Nanobody variants against a bacterial secondary thiamine-phosphate synthase enzyme

Target, secondary thiamine-phosphate synthase enzyme: MNYHTATITCQTTRPIDIIDITADVRSALEESGLQQGTVTLLSRHTTACLNINEREERLMQDMTTWLKRFIPKDGDWLHNIETIDGRDNAHSHLLGLFMNSSETIPFSEGQLMLGKWQSIFFIELDGPRPKREVLVHIQGE

Starting nanobody (numbered sequentially, not by an antibody scheme): QLQLVESGGGLVQAGGSMRLSCAASRNIIDYRLGWHRQAPGKQRELVAKIGDRSSIYADSVKGRFTISRDNTKNTVYLQMNSLKVEDTAVYYCAAAHTEDYEKYWGQGTQVTVSS

Structure prediction before any mutation:
């Protein structure tokens, strides 16, 4: 059993920002040289999450619209009172309760076992941010 | 088809900084580009790769190296800070089109870090 780690960094440019990181994960897997096992991804932030979904432009716009409607930024949230960093981001933390901090994806023959329509998304909930991190941990043989 | 030319290598003292450039012969907007390095007697290894808004770094360079791109100049950069003797290698620029699995490689630029 072998292990490989890498870090994906993302620059986010919008309050809600959806970034396809599938190619970055594939690069880490390719560099590992491993042929079968699991990839675990961890968003290193409480205000940004991971999700596997379809890469389609209109659907991604719908995802943004839905996130804004589901838990509005301008709710009367207690976390926004006297913030240390000046950010009114209670909605971002609350959205995190319903989304994944981590994703685990099996691989074989050196390839992620994603379905044809699946992409791995990093979802910024409190952007813009100049540097967000996703840990990539690969274990296998 | 796509040609890549590295520049900016040379001799630098440990603890120093250096910036590598990789100029592409055509528009790079649909490409993922990166840097690999090969020390004498060792296998070539990934250093960093950049897509549209995301990058990946090898653990050995995380926090010290920064990859960036300028699509209007068809150029990718590697800013190398806090250089170590272990960073001595030939650095190669590489690119892959998002719709192709073929990779394109430059001829490499030598980086030598002296103690």
């Amino acid at each position: 059993m072998n292990y490989h780690t890498a870090t994906i960094t993302c620059q986010t440019t919008r309050p809600i920002d959806i970034i396809d990181i599938t190619a970055d994960v594939r690069s880490a897997l390719e560099e590992s040289g491993l042929q079968q096992g699991t990839v675990t991804l961890l968003s290193r932030h409480t205000t940004a999450c991971l999700n596997i979904n379809e890469r389609e432009e209109r659907l991604m716009q719908d995802m943004t619209t839905w996130l804004k409607r589901f838990i509005p930024k301008d709710g009367d949230w207690l976390h926004n009172i006297e913030t240390i960093d000046g950010r009114d981001n209670a909605h971002s933390h609350l959205l995190g309760l319903f989304m994944n901090s981590s994703e685990t994806i099996p691989f074989s023959e050196g390839q992620l076992m994603l379905g044809k329509w699946q992409s791995i998304f990093f979802i910024e909930l409190d952007g813009p941010r100049p540097k967000r991190e996703v840990l990539v941990h690969i274990q296998g043989e | 088809q796509l040609q890549l030319v590295e520049s900016g290598g040379g001799l630098v003292q440990a603890g120093g900084s250096m910036r590598l450039s990789c100029a592409a012969s055509r528009n790079i907007i649909d490409y993922r580009l990166g840097w690999h390095r090969q020390a004498p007697g060792k296998q070539r290894e990934l250093v960093a790769k950049i897509g549209d808004r995301s990058s990946i770094y090898a653990d050995s360079v995380k926090g010290r190296f920064t990859i960036s791109r300028d699509n209007t100049k068809n150029t990718v950069y590697l800013q190398m800070n806090s250089l170590k003797v272990e960073d001595t290698a030939v650095y190669y620029c590489a690119a892959a089109h998002t719709e192709d699995y073929e990779k394109y490689w430059g001829q490499g630029t030598q980086v030598t870090v002296s103690s």

All structures and changes in binding described here are computational predictions, not measurements.

1. R53K/S54Y, in CDR2, is predicted to weaken binding greatly relative to the starting design. There, R53 forms a backbone hydrogen bond with target Q11, makes a salt bridge with target D17 and rests against target I19, while S54 hydrogen-bonds to target D24. The variant cannot be placed reliably on the target, and the effects of its two changes cannot be separated here.

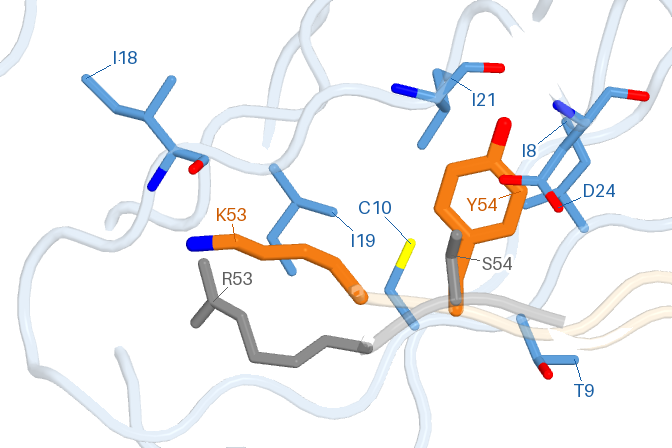
R53K/S54Y overlaid on the starting pose near target I19, I21 and D24, with old side chains in gray, new ones in orange and target residues in blue. Here and below, any dashes link polar atoms that lie close in one sampled model; a bond that most other predictions lack is treated as absent in the text.

2. I56L, also in CDR2, is predicted to strengthen binding greatly and becomes the running best. Isoleucine touches target A6, I8, D24 and A28, spanning a strand and a helix. Leucine lies against just the helix, at target S27 and A28, and binder K49 now presses against S27 too. Moving the branch point farther from the backbone may improve the fit, though the contacts alone do not explain so large a gain.

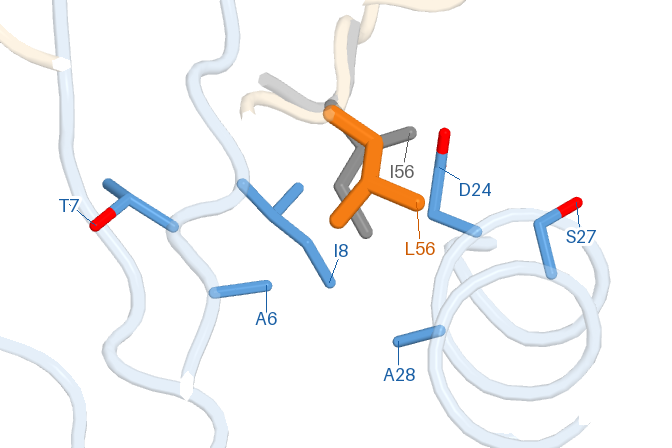
I56L with target A6, I8, D24, S27 and A28.

3. With R53Q, predicted affinity increases, and the change joins I56L in the running best. Arginine pairs with target D17 and hydrogen-bonds to target T13, but also lies near the positive target R14. Glutamine keeps the backbone bond to target Q11 and the contact with target I19, and hydrogen-bonds to both D17 and the Q11 backbone. A neutral amide may suit this mix of charges better. Elsewhere, binder R32 gains a hydrogen bond to target S27, binder E99 a salt bridge to target R26, and binder Y101 a contact with target E30, which loses its salt bridge to binder K103.

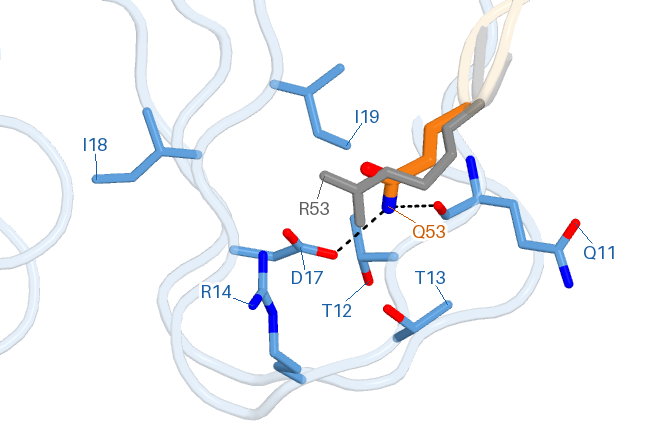
R53Q with target Q11, T13, R14, D17 and I19.

4. R32K, in CDR1, is expected to hurt badly. Arginine lies along target A23 and D24, forming a salt bridge with D24 and a hydrogen bond with target S27. Lysine keeps the charge, yet no dependable binding arrangement emerges, which suggests that the reach and hydrogen bonding of the guanidinium group matter.

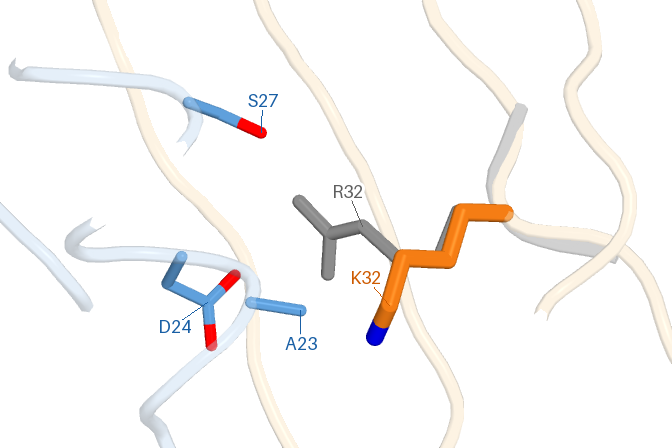
R32K overlaid on the earlier pose beside target A23, D24 and S27.

5. E102R, in CDR3, leaves predicted affinity about the same and is not kept. The glutamate sits near the like-charged target E30, whereas arginine finds no lasting partner. Binder K103 regains its salt bridge to E30, but binder E99 and Y101 lose their contacts with target R26 and E30, so gains and losses may cancel.

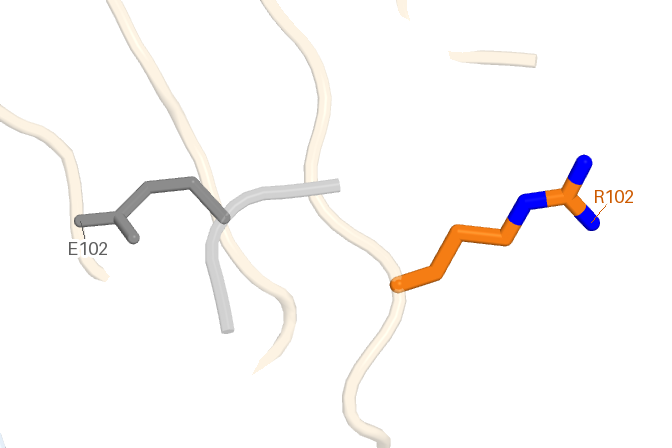
E102R, with the old binder overlaid on the new pose and no target residue near enough to draw.

6. Y57N, in CDR2, sharply decreases predicted affinity. Tyrosine bonds backbone to backbone with target T7 and leans on target T9, while asparagine only grazes target A6 and T7. Binder K62 trades its salt bridge with target E133 for a hydrogen bond to T7, and binder R32 loses its bond to target S27. The ring may help hold CDR2 against the target strand.

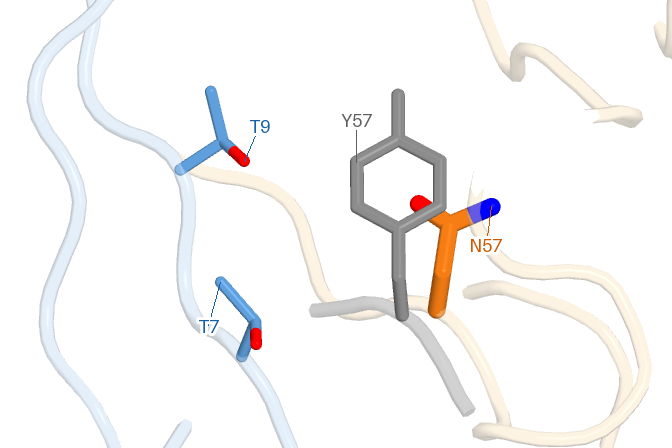
Y57N with target T7 and T9.

7. S55R/Y57R is predicted to weaken binding substantially. Binder position 55 keeps its backbone bond to target T9, but R57 loses the tyrosine's contacts with the strand and brings a positive charge near target K131. Binder K62 also loses contact with target T7 and E133, and binder R32 its bond to target S27. Loss of the ring and charge repulsion are plausible causes, although neither change is tested alone.

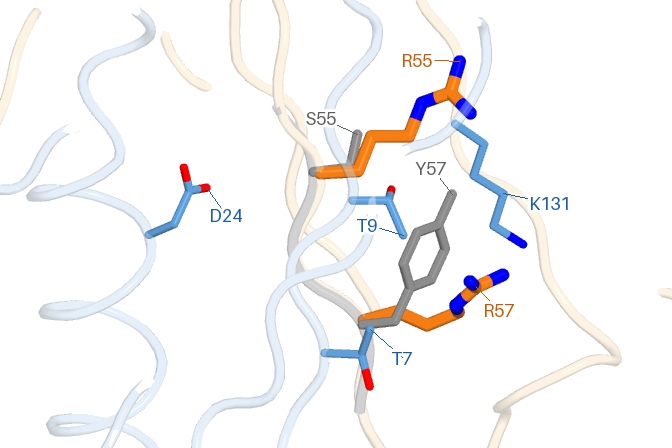
S55R/Y57R with target T7, T9, D24 and K131.

8. For R32S/S54G, predicted affinity decreases steeply. Both original side chains engage target D24, arginine through a salt bridge and serine through a hydrogen bond. Removing both may leave the target helix poorly held, but the modelled complex is too uncertain to show new contacts.

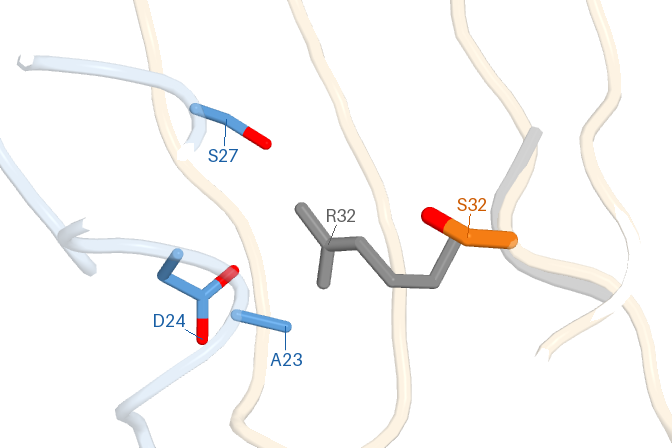
R32S overlaid on the earlier pose beside target A23, D24 and S27.

9. Y57L/E99W is expected to hurt severely. It removes both the ring that rests on target T9 and the CDR3 carboxylate that pairs with target R26. The variant has no trustworthy placement, so it is unclear what either new side chain does or how the loss divides between them.

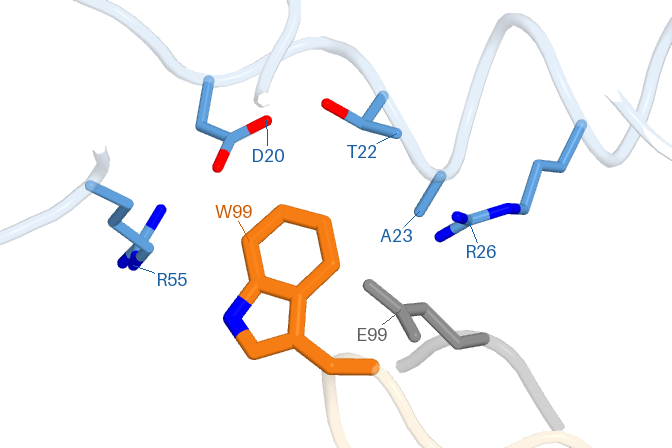
E99W with target D20, T22, A23, R26 and R55.

10. Y57F makes little difference to predicted binding, and the running best keeps its tyrosine. Phenylalanine preserves both the backbone bond to target T7 and the packing against target T9. Set beside Y57N, this suggests that the aromatic ring matters and the hydroxyl is dispensable.

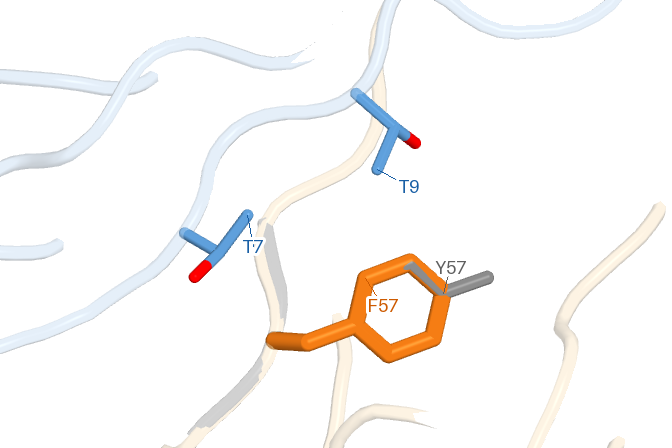
Y57F with target T7 and T9.

11. S54Y/E102H brings a large decrease in predicted affinity. The serine that bonds to target D24 becomes a bulky ring, and the negative charge near target E30 is removed. The new contacts cannot be assigned with confidence. Because binder position 102 tolerates arginine, crowding at 54 is the likelier cause, though the pair does not establish it.

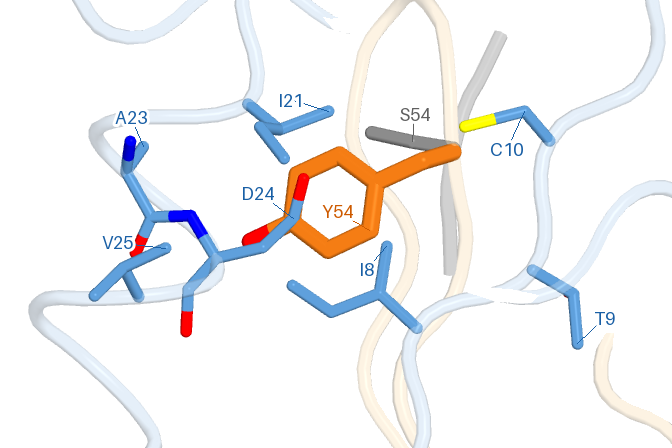
S54Y overlaid on the earlier pose among target I8, C10, I21 and D24.

12. S55I is predicted to weaken binding markedly. The backbone bond to target T9 survives, but binder Y57 no longer rests on that residue, perhaps because the branched isoleucine crowds the site. Near target E30, binder K103 regains its salt bridge and binder E102 is no longer close, apparently without making up the loss.

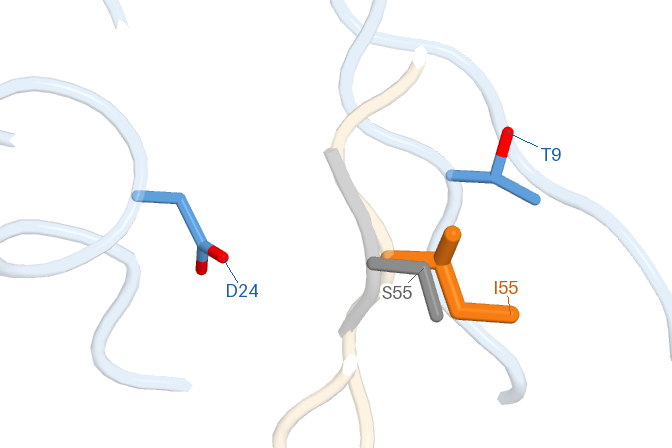
S55I with target T9 and D24.

13. S54G on its own is expected to hurt greatly. Glycine has no hydroxyl to offer target D24, and the binder's position becomes uncertain. The missing hydrogen bond, a more flexible CDR2 backbone, or both could be responsible.

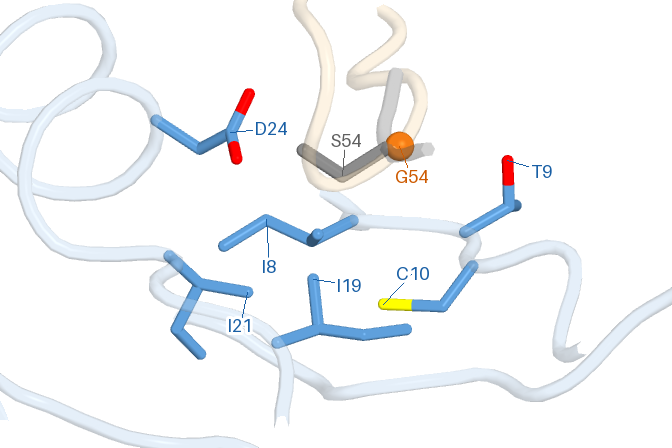
S54G overlaid on the earlier pose among target I8, C10, I21 and D24.

14. With S55F/Y101N, predicted affinity decreases sharply. F55 keeps the backbone bond to target T9 and lies against it, while binder Y57 loses its hold on both target T7 and T9. N101 gives up the tyrosine's contact with target E30, binder R32 loses its bond to target S27, and binder K62 gains one to T7. As with S55I, bulk at 55 may displace Y57, although Y101N could contribute to the loss.

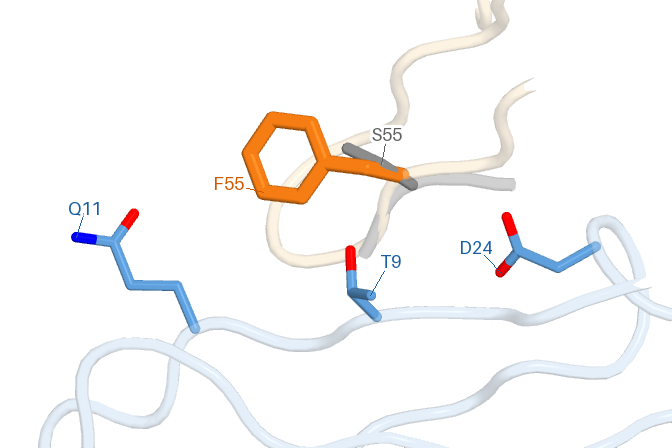
S55F with target T9, Q11 and D24.

15. K49H/E99W is predicted to weaken binding by a wide margin. In CDR2, histidine keeps the lysine's hydrogen bond to target S27 and also touches target D24. Tryptophan replaces the salt bridge to target R26 with packing against target R55. Binder Y101 and K103 gain contacts with target R26 and E30, respectively, but binder R32 loses its bonds to D24 and S27, and binder Y57 its backbone bond to target T7. These losses may dominate, but cannot be assigned to either change.

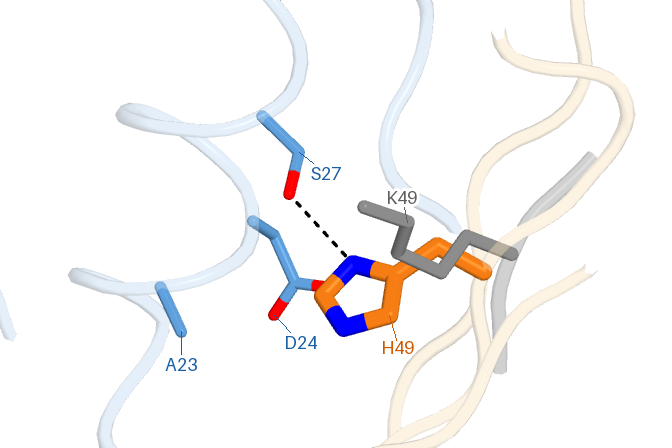
K49H with target A23, D24 and S27.

16. D100T/Y101G, in CDR3, is expected to help, and both changes enter the running best. Neither residue at position 100 touches the target steadily, and glycine gives up the tyrosine's contact with target E30. Binder K103 regains its salt bridge to E30, binder E102 is no longer near that like charge, and binder E99 loses its pairing with target R26. Variant 5 makes much the same trade with no benefit, so the contacts do not fully explain this gain.

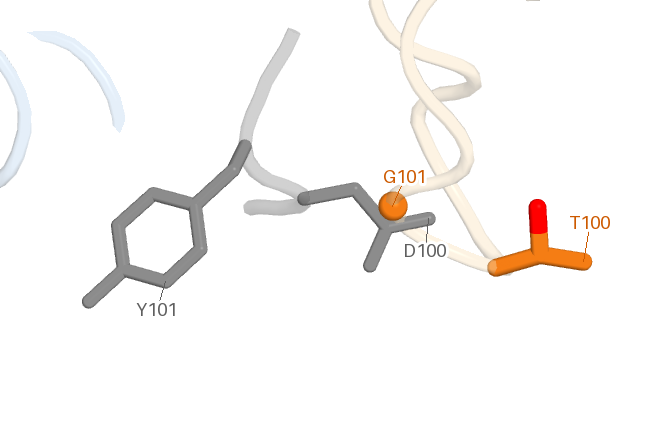
D100T/Y101G, with the old binder overlaid on the new pose and no target residue near enough to draw.

17. S54F/K103A greatly decreases predicted affinity. It removes the hydroxyl that bonds to target D24 and the amine that pairs with target E30, and no convincing complex results. This matches the other replacements of binder S54, leaving the separate cost of K103A unknown.

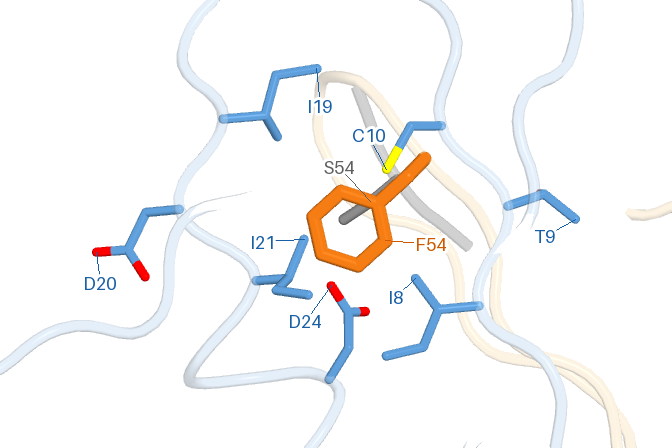
S54F overlaid on the earlier pose among target I8, I19, I21 and D24.

The best design overall is variant 16, which carries R53Q/I56L/D100T/Y101G. Its interface is modelled with confidence, and it is predicted to bind far more strongly than the starting design.

Final sequence: QLQLVESGGGLVQAGGSMRLSCAASRNIIDYRLGWHRQAPGKQRELVAKIGDQSSLYADSVKGRFTISRDNTKNTVYLQMNSLKVEDTAVYYCAAAHTETGEKYWGQGTQVTVSS

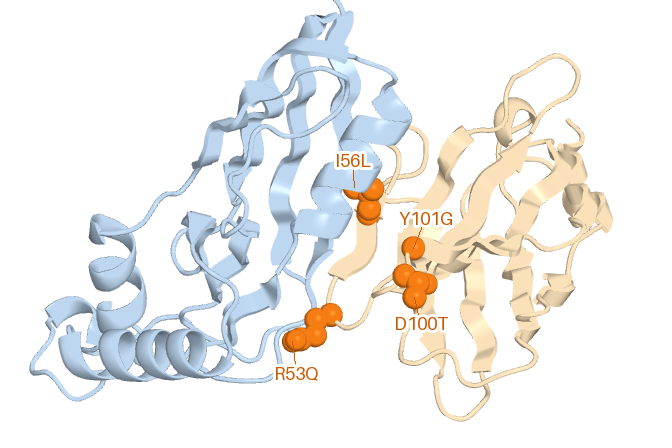
The whole final complex, with the target in pale blue, the binder in pale orange and side chains that differ from the start as orange spheres.

The predictions favor a binder whose CDR2 runs along the target strand, with the backbones of positions 53, 55 and 57 bonded to target Q11, T9 and T7. Along this stretch they prefer neutral glutamine to arginine at 53, a small serine at 55, and an aromatic ring, tyrosine or phenylalanine, at 57. Against the target helix they favor arginine at 32 and serine at 54, both engaging target D24, and leucine over isoleucine at 56, against target S27 and A28.

Binder K49 adds a hydrogen bond to target S27, and framework residues L46, D59 and K62 contact target E31, T5 and E133, respectively, though none of these binder positions is varied alone. In CDR3, T100 and G101 are favored as a pair, with K103 reaching target E30.

The changes to avoid, by these predictions, are lysine at 32, glycine or an aromatic ring at 54, bulk at 55, and loss of the ring at 57. The evidence against aromatic residues at 54 comes only from paired changes.